Mutating a nanobody against a DUF6898 domain-containing protein

The target is a DUF6898 domain-containing protein from a Rhodospirillales bacterium.

Target sequence: MEYKNVKLRKVYFEFHQVGRARKCVAIDPITGREITMVCAPGYSVSALKKMAARKLAYVIWKDREKRRQT

Starting nanobody, numbered sequentially along the chain: QVQLVESGGGSVQAGGSLRLSCAASGYTSRIIWLGWFRQAPGKEREGVAALIVKIGEPYYADSVKGRFTVSLDNAKNTVYLQMNSLKPEDTALYYCAAKVRLRTSGGVFTTKTYWGQGTQVTVSA

Predicted starting complex, target first:
């Protein structure tokens, strides 16, 4: 819920074939923070990008919350 | 492995300019991202400016946009931060960072971040 307030202005995406798995990497360009997501079959590139960007936003929010509480 | 050495820090008066350099050595062909962070006393480290190496596109924090320029000299494996119109609020220890994508046995990627030691920038009123 709180992570929806993380605004990612630009997200850089890469798609990789790793063995039998296809993976999407999303990078926040200003900090270099990245996540990797396994690409579920049957989703468009646009949908996979949205899903990966949401995961990235959550991770960035979680990093910020961890710093505030310490 | 990647080693990063920053230089170009110093003291200037407000309105002045400095150019930071970060020389990268080692497995530099594996670098996917190069960036600058800064940390002022009592504050959290923040991203300032960066490049995605593959596309060469620069990205900036709002607080420095229009004043700072990041660039990469591939021949020298050196990333620069040109800092113009400096303000006292820009006073911080500036760090270069590189993200490297490493391949393990079996074709699985791992990512590692390397940091420089930092270079001090002090801007007096």
């Amino acid at each position: 819920m709180e992570y929806k307030n993380v605004k990612l202005r630009k997200v850089y995406f890469e798609f990789h074939q790793v063995g039998r798995a296809r993976k999407c990497v999303a990078i926040d360009p200003i900090t270099g923070r990245e996540i990797t997501m396994v690409c579920a079959p049957g989703y468009s590139v646009s949908a996979l990008k949205k899903m990966a960007a949401r995961k990235l936003a959550y991770v960035i929010w979680k990093d910020r919350e961890k710093r505030r509480q310490t | 492995q990647v080693q990063l050495v920053e230089s170009g820090g110093g003291s200037v008066q407000a309105g002045g300019s400095l150019r930071l350099s970060c020389a990268a050595s080692g497995y530099t062909s594996r670098i996917i991202w190069l960036g600058w962070f800064r940390q002022a006393p009592g504050k959290e480290r923040e991203g300032v400016a960066a490049l995605i190496v593959k596309i060469g596109e620069p990205y900036y924090a709002d607080s420095v946009k229009g004043r700072f320029t990041v660039s990469l000299d591939n021949a020298k494996n050196t990333v620069y931060l040109q800092m113009n119109s400096l303000k006292p609020e820009d006073t911080a220890l500036y760090y270069c960072a590189a993200k490297v994508r490493l391949r393990t046995s079996g074709g699985v990627f791992t990512t590692k971040t390397y940091w420089g030691q930092g270079t001090q920038v002090t801007v007096s009123a």

Nothing here is measured; every structure and outcome is a computed prediction.

The first mutant carries R101D in the nanobody's CDR3, and the predicted change in binding is a large decrease. R101 forms salt bridges with target E14 and E34 and a hydrogen bond to target H16. With aspartate, the nanobody cannot be placed reliably, probably because a short, negative side chain now faces two acidic residues.

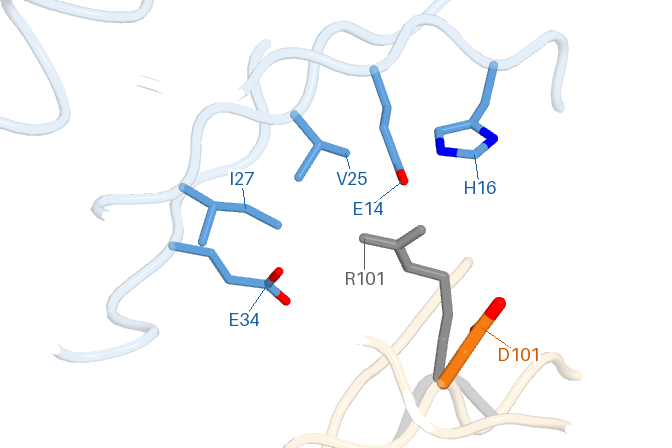
R101D laid onto the earlier pose, with the old side chain in gray, the new one in orange and target residues, including E14, H16 and E34, in blue. Only one of the repeated predictions is pictured each time, with dashes for its possible hydrogen bonds; only those that persist from model to model count as bonds in the text.

The model says K99G, also in CDR3, greatly weakens the interface. K99 rests against target G32, whereas the mutant has no dependable pose. Glycine removes the whole side chain and may also loosen the loop.

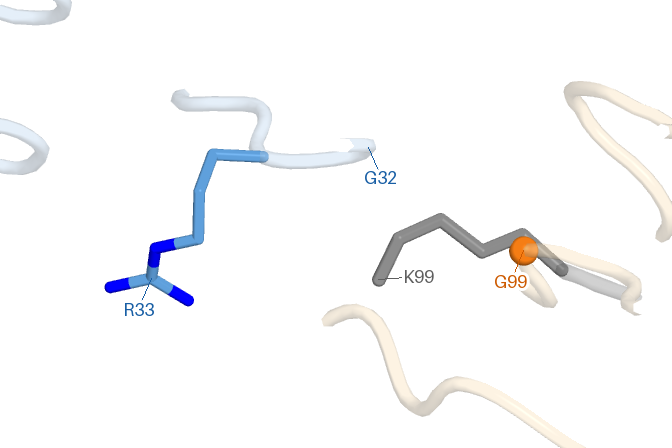
K99G beside target G32 and R33.

W33Y in CDR1 and T111I in CDR3 together make predicted binding stronger. Y33 keeps tryptophan's hydrogen bond to the backbone of target P29, while its packing shifts from target T31 and G32 to I27 and P29. I111 gives up a hydrogen bond to target E34 but still lies against it and also reaches target V25. Both mutations add hydrophobic contact, which may explain the gain, though their shares cannot be separated. This mutant becomes the running best.

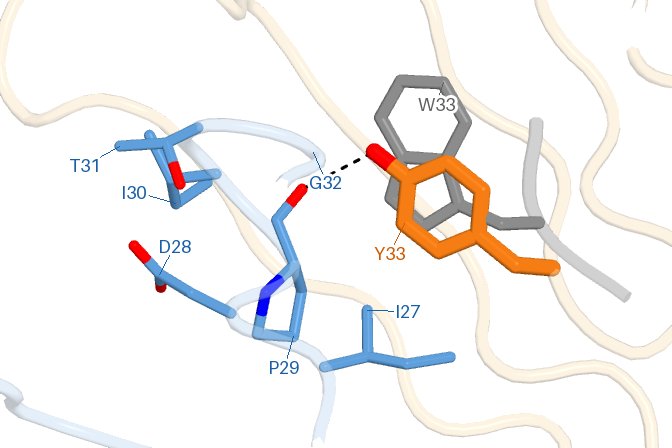
W33Y with the target stretch from I27 to G32.

When Y59W is applied in CDR2, the hold on the target is expected to weaken sharply. Y59 touches target K10, P29 and I30, while tryptophan keeps only K10 and P29. The larger ring may fit poorly, but the lost contact hardly explains so large a drop.

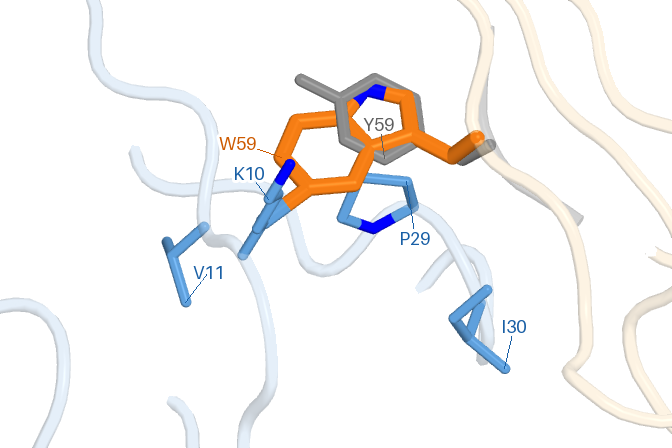
Y59W near target K10, P29 and I30.

The mutant with Y59P and F109W is predicted to bind far less tightly than the running best. P59 loses target K10. In CDR3, F109 spans target H16, V18, K23 and V25, whereas tryptophan packs only against H16 and makes a backbone hydrogen bond with K23. Nanobody I32 also loses target I27. Either mutation could be responsible.

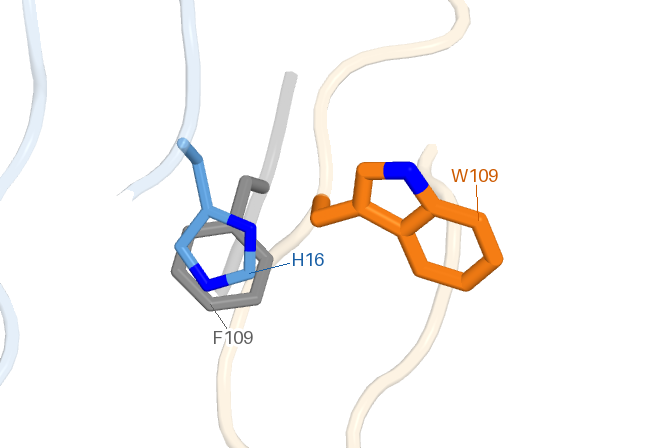
F109W beside target H16, with the old nanobody laid onto the new pose.

For K99L, the computed change in binding is essentially none. In the running best, K99 touches target I27, G32 and E34, with a hydrogen bond to the G32 backbone and a salt bridge to E34. Leucine keeps just the packing against I27 and E34, suggesting that filling this space matters more than carrying a charge. The running best retains lysine.

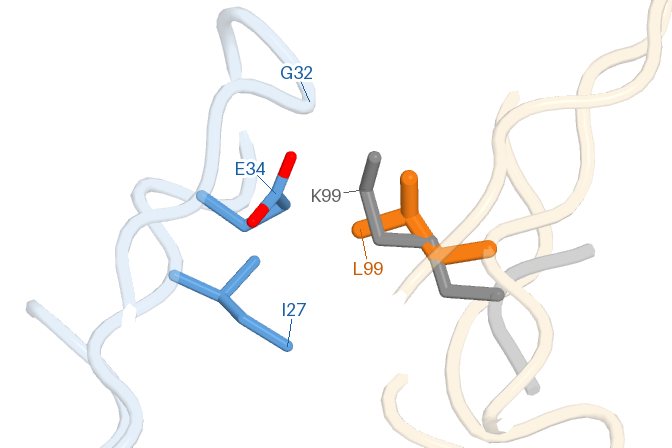
K99L among target I27, G32 and E34.

According to the model, Y33N with G107Q severely weakens the interface. Y33 packs against target I27 and P29, while G107 in CDR3 only grazes target V18. The mutant's placement is too uncertain to show new contacts. Losing the aromatic ring is a plausible cause, but glutamine could also disturb CDR3.

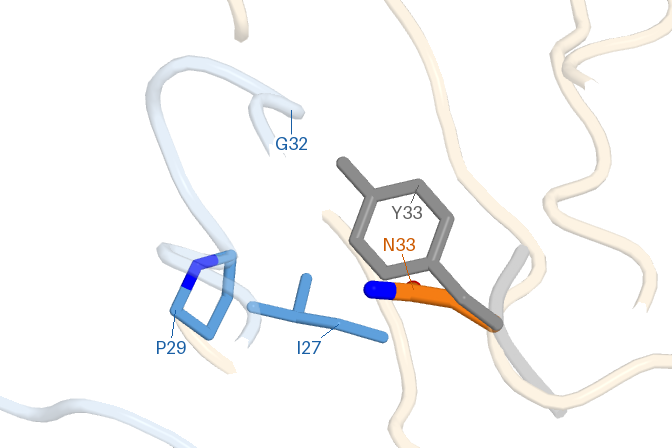
Y33N laid onto the earlier pose, near target I27, P29 and G32.

Y33R alone makes predicted binding much weaker, and again no reliable pose emerges. A flexible, charged side chain is probably a poor substitute for a ring lying against the nonpolar target residues I27 and P29.

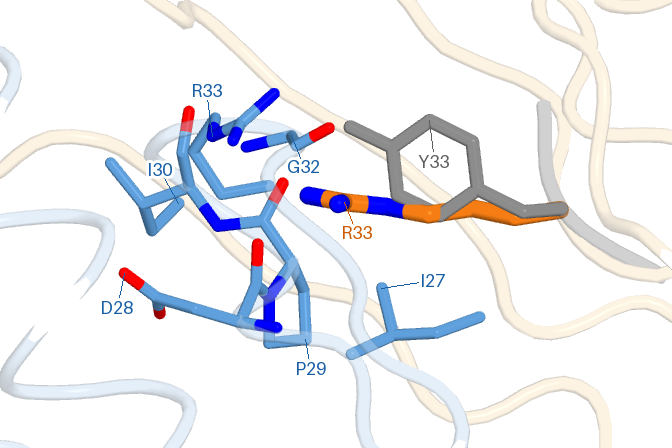
Y33R laid onto the earlier pose, with target I27, D28, P29 and their neighbours.

When I111R is applied, binding is expected to weaken. Arginine still packs against target V25 and E34, and adds a salt bridge to E34 and a hydrogen bond to target T36. However, nanobody I32 and Y33 both lose target I27, and framework residue F37 loses target G32. The new polar bonds appear to cost more in packing elsewhere than they return.

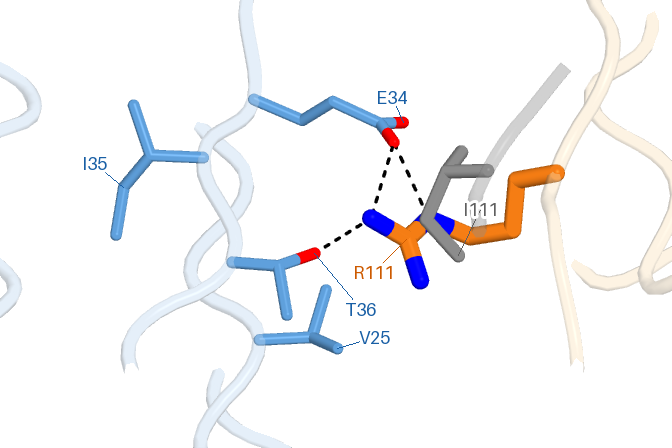
I111R beside target V25, E34 and T36.

The V108G mutant is predicted to bind more tightly than the running best, and takes its place. This CDR3 position is marginal to the interface: valine brushes target K23, and glycine brushes target V18. Its neighbour F109, however, gains contact with target T36, so glycine may help indirectly by letting the loop settle.

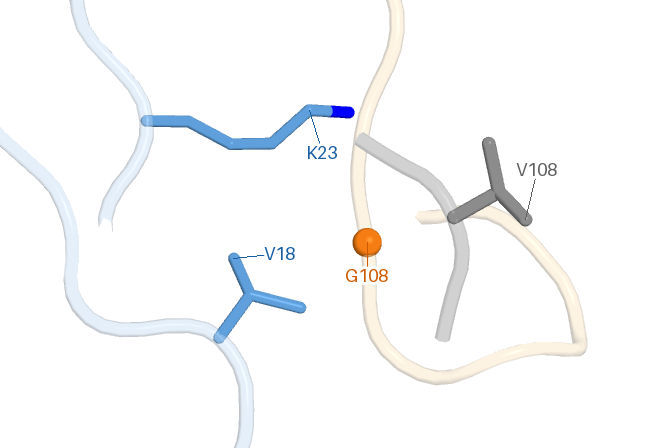
V108G near target V18 and K23.

For Y59L with G108Y, the predicted change in binding is a decrease. L59 keeps tyrosine's contacts with target K10, P29 and I30. Y108 now lies against target V18 and K23, but nanobody F109 loses target T36. This fits the idea that a small residue at 108 helps seat F109, although Y59L may share the blame.

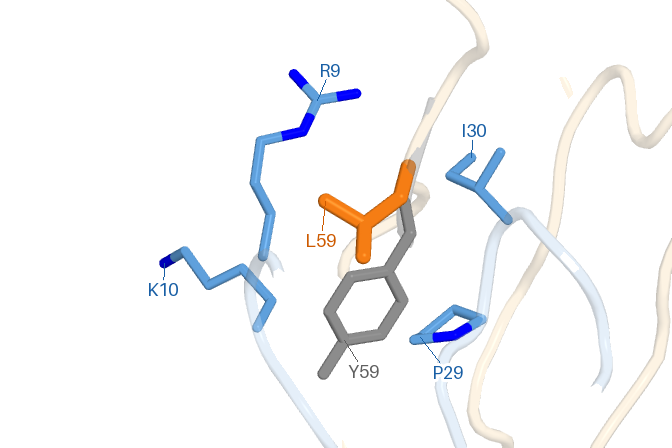
Y59L with target R9, K10, P29 and I30.

The model says Y33F with I55V weakens the interface. F33 keeps the packing against target I27 and P29 but lacks the hydroxyl to bond with the P29 backbone. In CDR2, I55 touches target Y12, while the shorter valine makes no consistent contact. Either loss could matter.

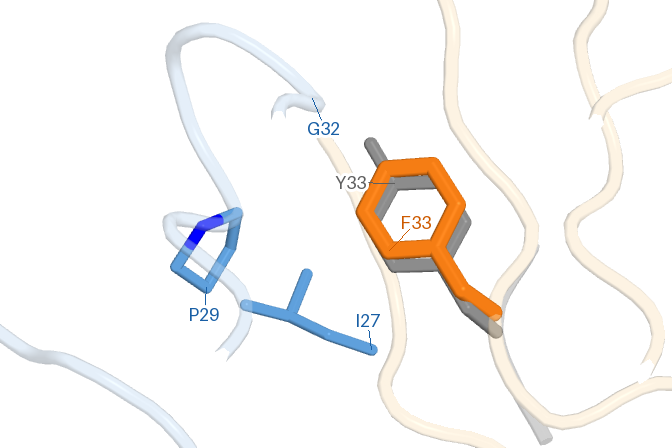
Y33F beside target I27, P29 and G32.

P58T and K99L together make predicted binding stronger, and both are carried forward. Position 58 in CDR2 has no lasting target contact before or after. L99 trades lysine's bonds to target G32 and E34 for packing against I27 and E34, and target G32 gains contact with nanobody Y33 while losing it with F37. K99L alone is about neutral in the earlier background, so the gain may involve T58 or the presence of G108. The contacts do not settle this.

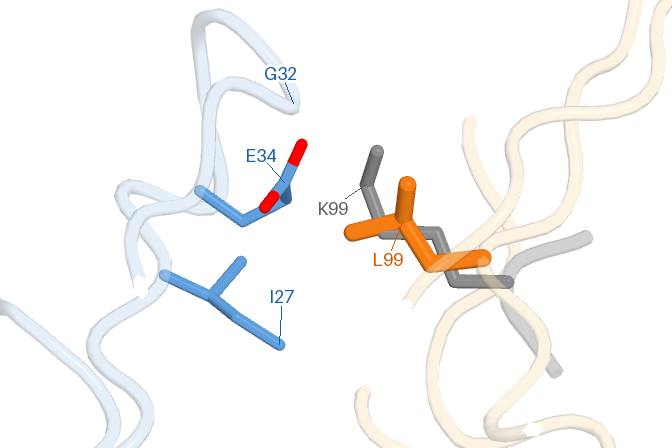
K99L with target I27, G32 and E34.

When I32L and I111W are applied, the interface is expected to weaken greatly. In CDR1, I32 rests on target I27, whereas leucine only skims target E14. W111 keeps contact with target V25 and E34, but nanobody Y33 loses target I27 and nanobody R101 loses target H16. The bulky ring or the altered branching at 32 may displace these residues.

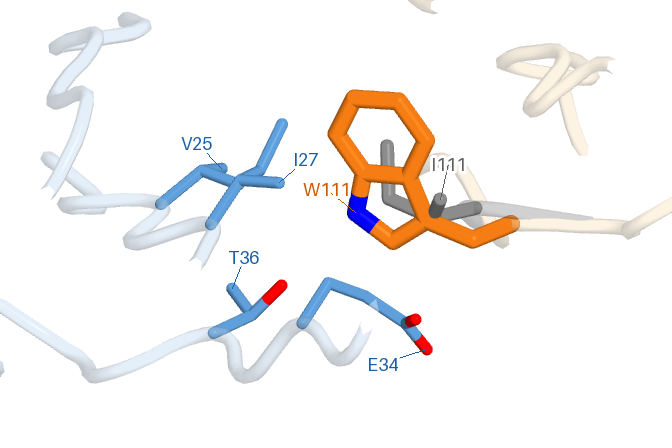
I111W among target V25, I27, E34 and T36.

The mutant with Y33F and F109I is predicted to bind much less tightly than the running best. F33 loses target I27 and the hydrogen bond to target P29, and nanobody A50 also parts from P29. I109 keeps target H16 and V18 but no longer reaches K23, V25 or T36. Two patches erode at once, so neither mutation can be singled out.

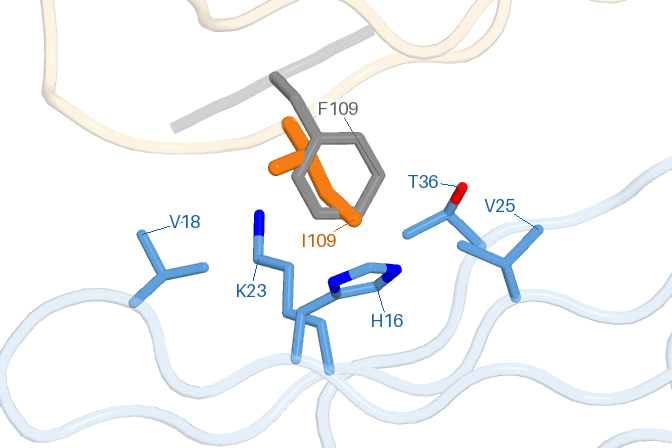
F109I with target H16, V18, K23, V25 and T36.

For L99F with G107D, the computed change in binding is a decrease. F99 adds target G32 to leucine's contacts, and D107 packs against target V18, which glycine only grazes. Nanobody F37 and Y59 regain target G32 and I30 respectively, while Y33 loses G32. The contacts do not clearly explain the decline; crowding at 99 or a charge against nonpolar V18 might.

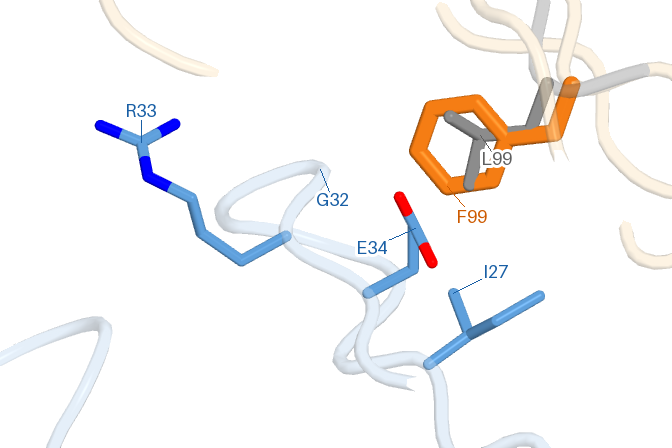
L99F beside target I27, G32, R33 and E34.

The best design overall carries W33Y, P58T, K99L, V108G and T111I. It is predicted to bind far better than the starting nanobody, and its interface is modelled with confidence.

Final sequence: QVQLVESGGGSVQAGGSLRLSCAASGYTSRIIYLGWFRQAPGKEREGVAALIVKIGETYYADSVKGRFTVSLDNAKNTVYLQMNSLKPEDTALYYCAALVRLRTSGGGFTIKTYWGQGTQVTVSA

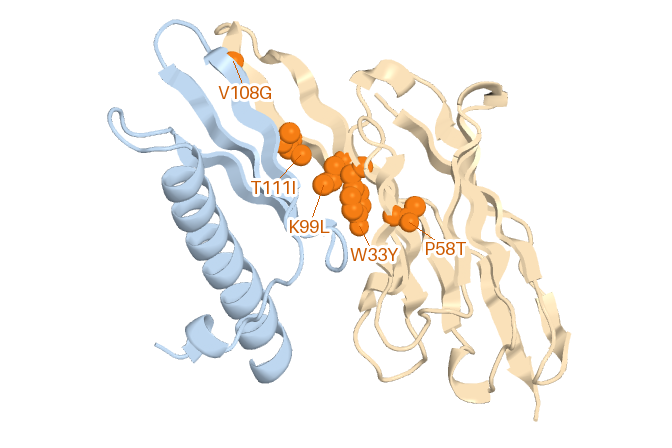
The final complex, with the target in pale blue, the nanobody in pale orange and the side chains that differ from the start as orange spheres.

Against this target, the predictions favor well-fitted packing around V25, I27 and P29. On the nanobody, that means tyrosine at 33, offering both a ring and a hydrogen bond to the target backbone, and medium-sized aliphatic side chains at 32, 99 and 111, although lysine also serves at 99. They favor phenylalanine at 109, spread across target H16, V18, K23, V25 and T36, with glycine beside it at 108. Arginine is strongly preferred to aspartate at 101, even though in the final model it only packs against target H16.

Around this core, nanobody I52 and I55 cover target Y12, and nanobody Y59 lies against target K10 and P29. Framework residues E44 and D62 form salt bridges with target R67 and R9 respectively, though no mutant tests them.

The predictions argue most directly against aspartate at 101, glycine at 99, arginine at 33 or 111, and tryptophan at 59. Paired mutations suggest, less firmly, avoiding tryptophan at 109 or 111 and any loss of the ring or hydroxyl at 33. They also caution against adding a polar bond at the expense of the surrounding packing.